Researcher: The target is sporulation protein YabP from Anaerofustis: MDNKSVTDQRLELYNRGNLKINDCIDVHNFNDETVVLETSLGMLTINGEDLKIEKLNLEDGEIALNGNIYAINYDDDIDFMEKSSGFFSKIFK

The starting binder is a nanobody: QLQLVESGGGLVQAGGSMRLSCAASRNIDKYAMGWHRQAPGKQRELVAKIIEEFPSYADSVKGRFTISRDNTKNTVYLQMNSLKVEDTAVYYCAAADLSTNEAYWGQGTQVTVSS

Backbone model:
């Protein structure tokens, strides 16, 4: 069996003000200070201020954010994914 | 506490169109909104959701259904075109606060597609 594709996750951060991600499976949390994304490599938390979604296409797995970005954190722990699968994921999947 | 009331369901012939509405009891600007459906004997499934102005659809309805929202009217819509018998289900409106992960459901509206 051929492993047909391995999605290369790519984060592009420009001037700490625009962040583009190509491996966005879903959005679990979003406000002007925090965005939590489900990705194939774990939950990804973006902290900042004045965060806005510039582009979102979950069919293509693309998201672009604008704002002032302070931190980008992964959690690749299986227990974190279960806890962060949260109510939204259970309702909107 | 947010209340959601669906309307617009009923009986429709296969190939026809129908528009569902979901009226919210208060402002919906901060909520992700969605439509689920549940056919008899099946699990409830997501049909469409909209985060801000960005919609997303289940594969089974792409190209036929359109979700939209009018925040000034606190209302979410599901335009259903080219309806199939397989679309027969109770359709539920849902809202999720992406900041707190709180969610709310409507009571559902029956859609029956006859062949």
């Amino acid at each position: 069996m051929d492993n047909k594709s391995v999605t290369d996750q790519r984060l592009e951060l420009y001037n700490r003000g625009n962040l583009k991600i190509n491996d966005c499976i879903d959005v679990h949390n979003f406000n002007d200070e925090t965005v939590v994304l489900e990705t194939s490599l774990g939950m990804l938390t973006i902290n900042g201020e004045d965060l806005k979604i510039e582009k979102l296409n979950l069919e293509d797995g693309e998201i672009a954010l604008n704002g002032n970005i302070y931190a980008i954190n992964y959690d690749d722990d299986i227990d974190f994914m279960e806890k962060s699968s949260g109510f939204f994921s259970k309702i909107f999947k | 506490q947010l209340q959601l009331v669906e309307s617009g369901g009923g009986l429709v012939q296969a190939g026809g169109s129908m528009r569902l509405s979901c009226a919210a009891s208060r402002n919906i600007d901060k909520y992700a909104m969605g439509w689920h459906r549940q056919a008899p004997g099946k699990q409830r499934e997501l049909v469409a959701k909209i985060i801000e102005e960005f919609p997303s659809y289940a594969d089974s309805v792409k190209g036929r259904f359109t979700i939209s929202r009018d925040n000034t009217k606190n209302t979410v819509y599901l335009q259903m075109n080219s309806l199939k018998v397989e679309d027969t289900a109770v359709y539920y409106c849902a809202a999720a606060d992406l900041s707190t992960n709180e969610a709310y459901w409507g009571q559902g509206t029956q859609v029956t597609v006859s062949s």

Where does it sit?

Modeller: All structures and outcomes here are computed predictions, not experimental measurements. The binder's CDR2 lies against target Asp26, Val27 and the stretch from Ile53 to Leu58. CDR3 meets target strand residues Asn29 to Asn31 and, together with the framework, covers target Phe88, Ile91 and Phe92.

Researcher: In the binder's CDR2, Ser56 rests against target Leu58. What does Ser56→Val do?

Modeller: It is predicted to weaken binding, so the starting design remains the incumbent. The mutant has no reliable pose, leaving the cause unclear.

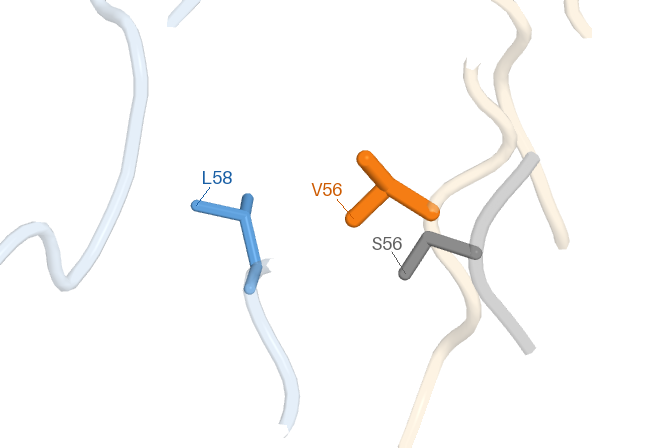
Ser56→Val beside target Leu58, with the old side chain gray, the new one orange and target residues blue. The close-ups each come from a single predicted structure, whose polar contacts are dashed; a bond that most other predictions lack is treated as absent in the text.

Researcher: Asn101 in CDR3 only grazes target His28, Asn29 and Phe87. What about Asn101→His?

Modeller: This mutant comes out ahead in the prediction and becomes the incumbent. His101 hydrogen-bonds to the backbone of target His28 and lies against His28 and Phe87. The larger ring probably bridges a gap that asparagine leaves open.

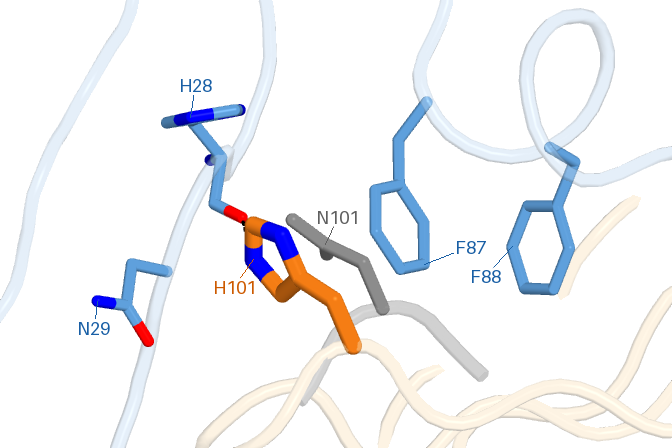
Asn101→His with target His28, Asn29, Phe87 and Phe88.

Researcher: Ile51 in CDR2 touches target Val27 and Leu56. How does Ile51→Gln fare?

Modeller: It is expected to reduce affinity sharply. No dependable pose emerges, but a polar amide likely suits those two hydrophobic neighbours poorly.

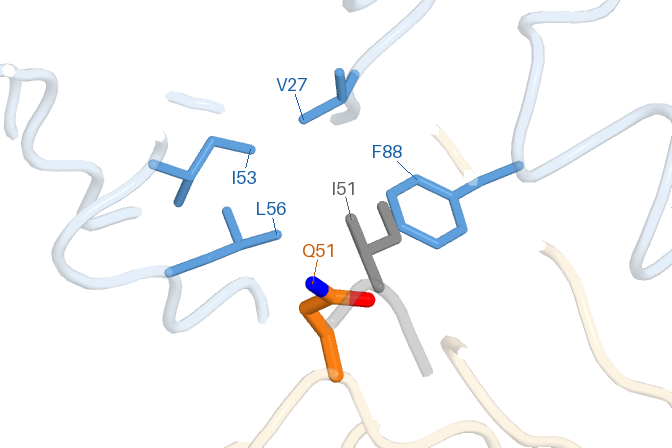
Ile51→Gln with target Val27, Ile53, Leu56 and Phe88.

Researcher: Suppose Glu52→Leu in CDR2 joins His101→Gly and Ala103→Tyr in CDR3. Glu52 contacts target Phe30, His101 meets target His28 and Phe87, and Ala103 touches target Ile91.

Modeller: That mutant is predicted to bind more weakly, and its placement is uncertain. Losing the histidine's contacts may contribute, though the three effects cannot be separated.

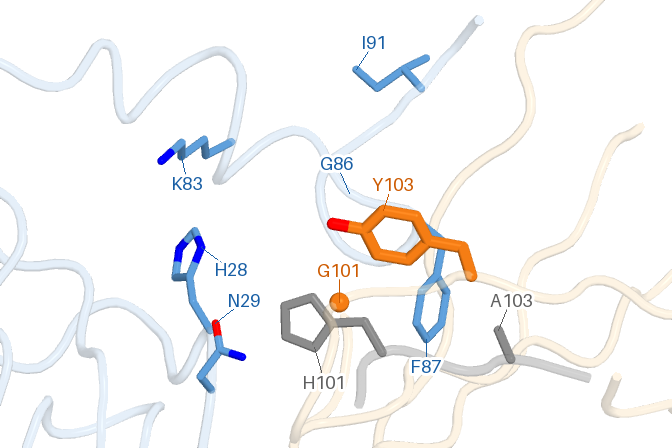
His101→Gly and Ala103→Tyr near target His28, Asn29, Phe87 and Ile91.

Researcher: What of Asp29→Glu and Ala32→Val in CDR1, with His101→Asn? Binder Asp29 has no steady partner, Ala32 touches target Phe88, and His101 still meets target His28 and Phe87.

Modeller: The combination comes out behind in the prediction, without a trustworthy pose. It undoes the helpful histidine edit, which could explain the loss whatever the CDR1 edits do.

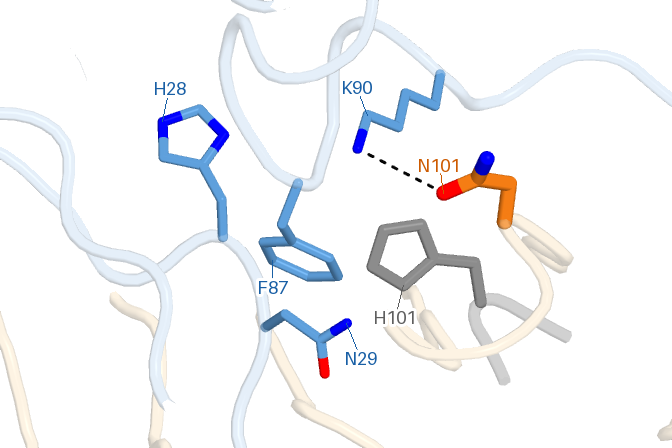
His101→Asn with target His28, Asn29, Phe87 and Lys90.

Researcher: Binder Phe54, in CDR2, lies along the target strand from Ile53 to Leu56. What happens with Phe54→His?

Modeller: Binding is predicted to weaken greatly. The new contacts are uncertain, but a smaller, more polar ring probably covers that strand less well.

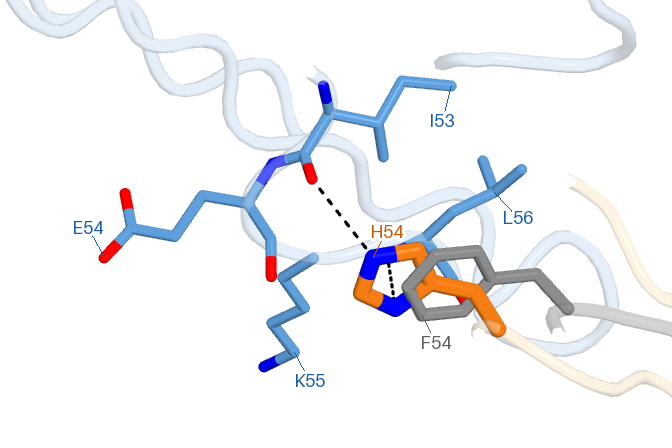
Phe54→His with target Ile53, Glu54, Lys55 and Leu56.

Researcher: Ser99 in CDR3 sits against target Asn31. And Ser99→Asn?

Modeller: It is expected to enhance affinity, and it joins His101 in the incumbent. Asn99 keeps the contact and adds hydrogen bonds to target Asn31 and the backbone of Phe30, plausibly because its amide reaches farther than a hydroxyl. The pose also shifts: binder Lys49 gains a hydrogen bond to the backbone of target Phe92, while binder Leu98 loses its backbone pairing with target Phe30.

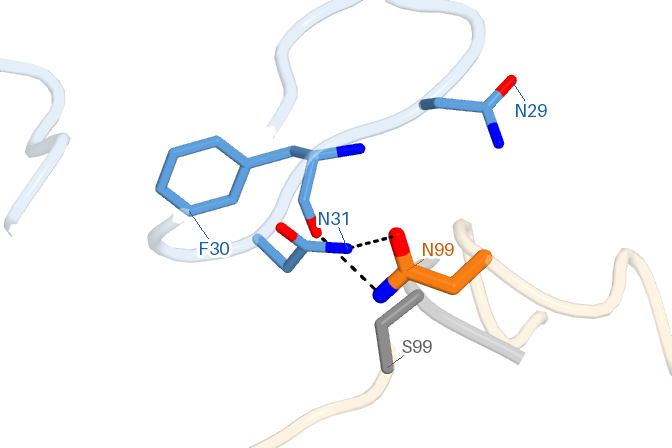
Ser99→Asn with target Asn29, Phe30 and Asn31.

Researcher: Binder Ser56 still touches target Leu58. What does Ser56→Tyr give?

Modeller: Predicted binding is essentially unchanged, and the incumbent stays. Tyrosine also rests on target Leu58. Binder Lys62 gains a salt bridge to target Glu59, but hydrogen bonds from binder Lys49 and Tyr57 disappear, so the changes may cancel. Bulk alone seems not to explain the valine result.

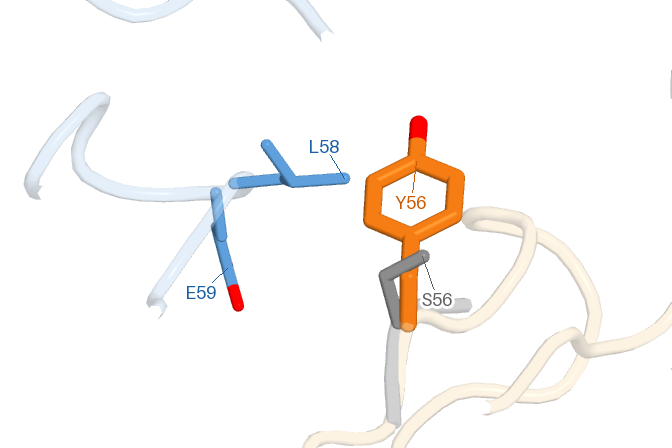
Ser56→Tyr with target Leu58 and Glu59.

Researcher: Consider Glu52→Met, Ser56→Lys and Ala103→Phe. On the target, the glutamate touches Phe30, the serine Leu58, and the alanine Phe87 and Ile91.

Modeller: This mutant is predicted to bind far more weakly. With three edits and no settled pose, the contacts offer no explanation.

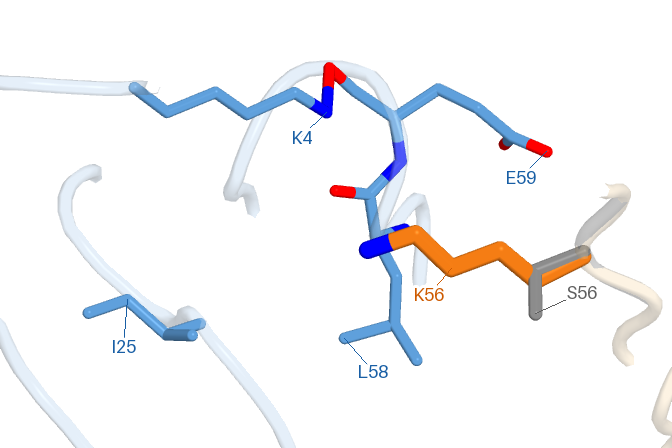
Ser56→Lys, laid onto the earlier design's pose, near target Lys4, Ile25, Leu58 and Glu59.

Researcher: Binder His101 now hydrogen-bonds to target Asn29 and the His28 backbone, and leans on target His28 and Phe88. What about His101→Gly alone?

Modeller: The edit is predicted to weaken binding. Glycine merely brushes target Asn29, and the backbone bonds around binder Leu98 and Asn99 rearrange. That apparently fails to replace the ring's packing and hydrogen bonds.

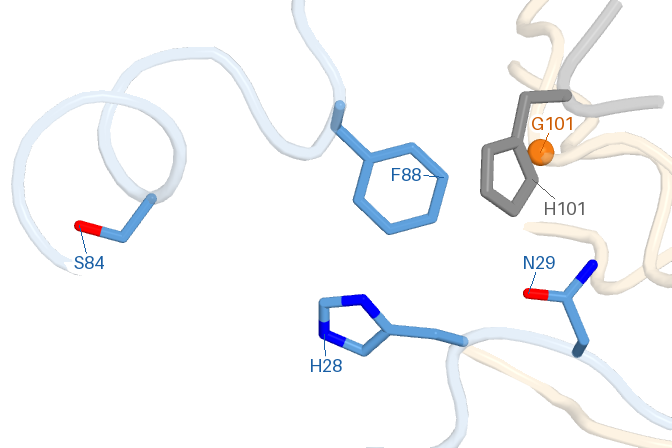
His101→Gly with target His28, Asn29, Ser84 and Phe88.

Researcher: How about Pro55→Ala and Ser56→Ala in CDR2, with Ala96→Thr in CDR3? Pro55 has no consistent contact, Ser56 meets target Leu58, and Ala96 touches target Phe92.

Modeller: They come out far behind in the prediction. The binder cannot be placed with confidence, and no single edit can be blamed.

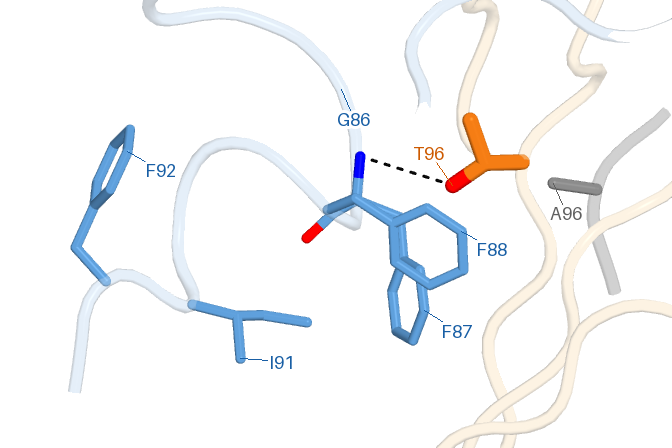
Ala96→Thr near target Phe87, Phe88, Ile91 and Phe92.

Researcher: Take Leu98→Asn, Asn99→Val and Ala103→Asp in CDR3. Leu98 contacts target Asn29 and Phe88, Asn99 bonds to target Phe30 and Asn31, and Ala103 touches target Phe87 and Ile91.

Modeller: Together they are expected to reduce affinity severely, and no clear pose results. Valine cannot make the amide's hydrogen bonds, and the other edits put polar groups beside hydrophobic partners. Any of these might contribute.

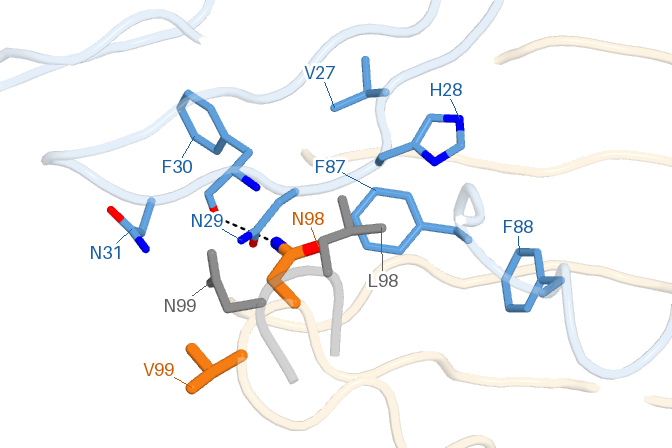
Leu98→Asn and Asn99→Val near target Asn29, Phe30, Asn31 and Phe88.

Researcher: What about Ala32→Glu, Glu52→Val and Ala96→Arg? Both alanines touch target Phe92, and Glu52 touches target Phe30.

Modeller: The mutant is predicted to bind more tightly, and all three edits enter the incumbent. In a shifted pose, Arg96 hydrogen-bonds to the backbones of target Val27 and His28 and lies against Phe87 and Phe88. Val52 keeps the contact with target Phe30, binder Leu98 regains its backbone pairing there, and binder Leu46 and Lys49 lose contacts with target Phe92. Glu32 sits near target Asp26, a potentially repulsive pairing. Arginine's long chain and hydrogen-bonding tip plausibly suit this mixed surface, but no mutant isolates its effect.

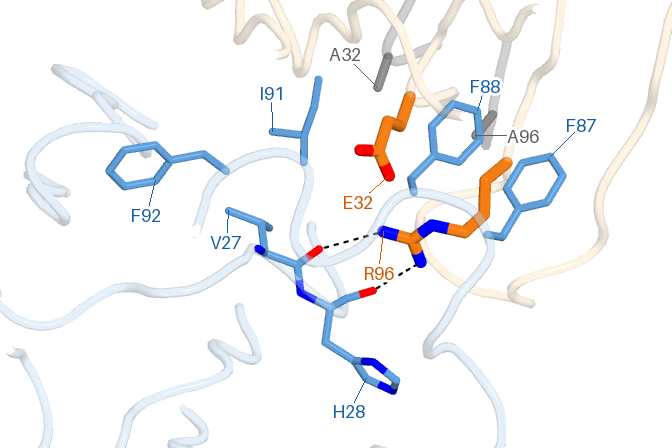
Ala96→Arg and Ala32→Glu near target Val27, His28, Phe87, Phe88 and Phe92.

Researcher: Binder Phe54 still spans target Ile53 to Leu56. What does Phe54→Gln do?

Modeller: It is predicted to weaken binding substantially. There is no reliable pose, but a flexible amide is probably a poor substitute for a broad nonpolar face.

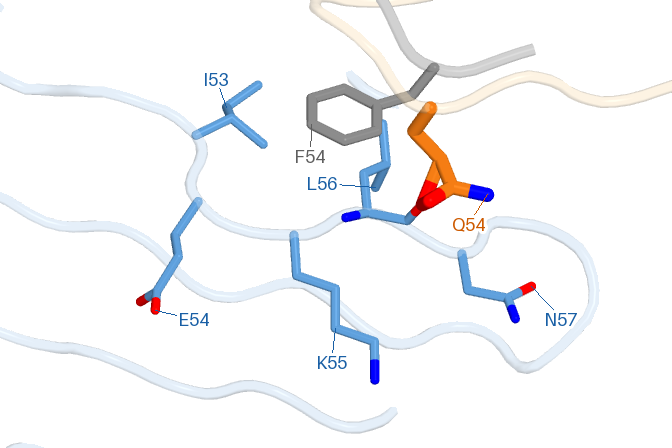
Phe54→Gln beside target Ile53 to Asn57.

Researcher: And Phe54→Ile, against that same strand?

Modeller: Much weaker binding is predicted, with the placement again unresolved. Isoleucine is nonpolar, so hydrophobicity alone seems insufficient.

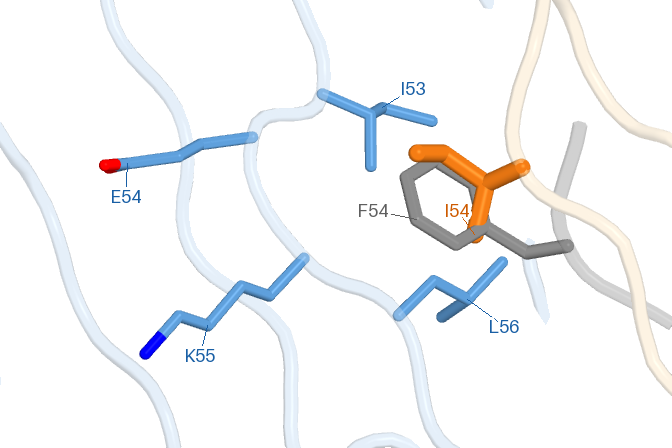
Phe54→Ile beside target Ile53 to Leu56.

Researcher: How does Phe54→Leu fare there?

Modeller: It falls far behind in the prediction and lacks a dependable pose. Moving the branch point does not help, which suggests that the large, flat ring matters.

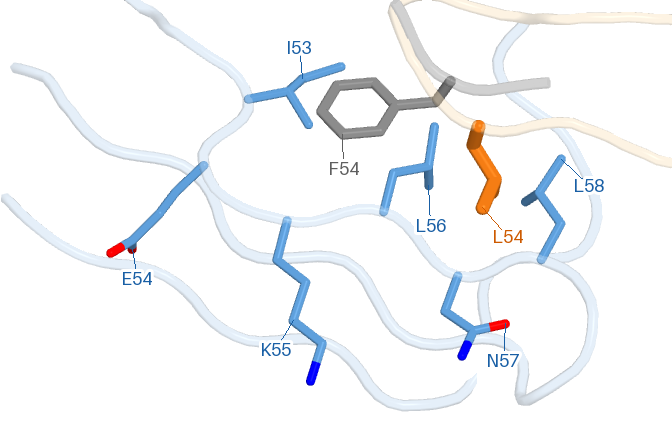
Phe54→Leu beside target Ile53 to Leu58.

Researcher: Binder Ile51 still contacts target Val27 and Leu56. What about Ile51→Asn?

Modeller: It is expected to reduce affinity greatly. Its contacts are uncertain, but as with glutamine, burying an amide against hydrophobic side chains is likely costly.

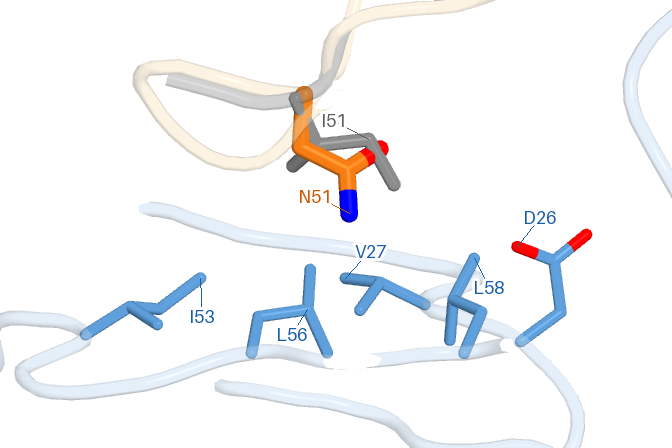
Ile51→Asn, laid onto the earlier design's pose, near target Val27, Ile53 and Leu56.

Researcher: Which design is best overall?

Modeller: The incumbent carrying Ala32→Glu, Glu52→Val, Ala96→Arg, Ser99→Asn and Asn101→His. Its interface is modelled with confidence, and it is predicted to bind far more tightly than the start: QLQLVESGGGLVQAGGSMRLSCAASRNIDKYEMGWHRQAPGKQRELVAKIIVEFPSYADSVKGRFTISRDNTKNTVYLQMNSLKVEDTAVYYCAARDLNTHEAYWGQGTQVTVSS

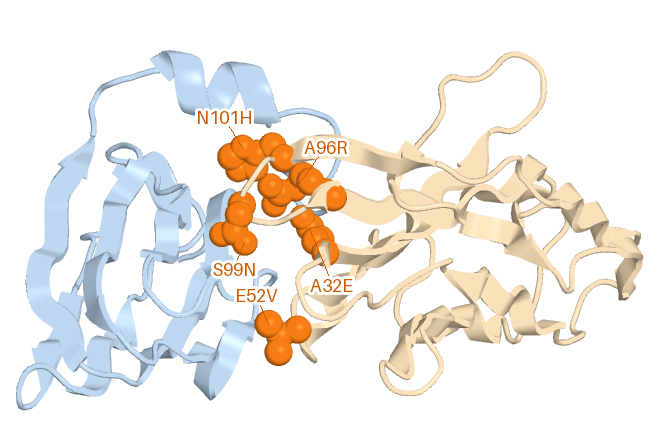
The final complex, with the target pale blue, the binder pale orange and side chains that differ from the start as orange spheres.

Researcher: What does this target want from a binder?

Modeller: In CDR2, the predictions favor hydrophobic Ile51 against target Val27 and Leu56, and the phenyl ring of Phe54 along target Ile53 to Leu56. Binder Lys49 and Lys62 add modelled salt bridges to target Asp26 and Glu59, though no edit tests them.

In CDR3, they favor side chains that hydrogen-bond to the target strand from Val27 to Asn31, especially its backbone. Asn99 and His101 each have support from single edits, while Arg96 is supported only together with Glu32 and Val52.

The predictions disfavor amides at binder position 51, smaller or more polar replacements for Phe54, and glycine or asparagine at 101. At binder position 56 they tolerate tyrosine but disfavor valine.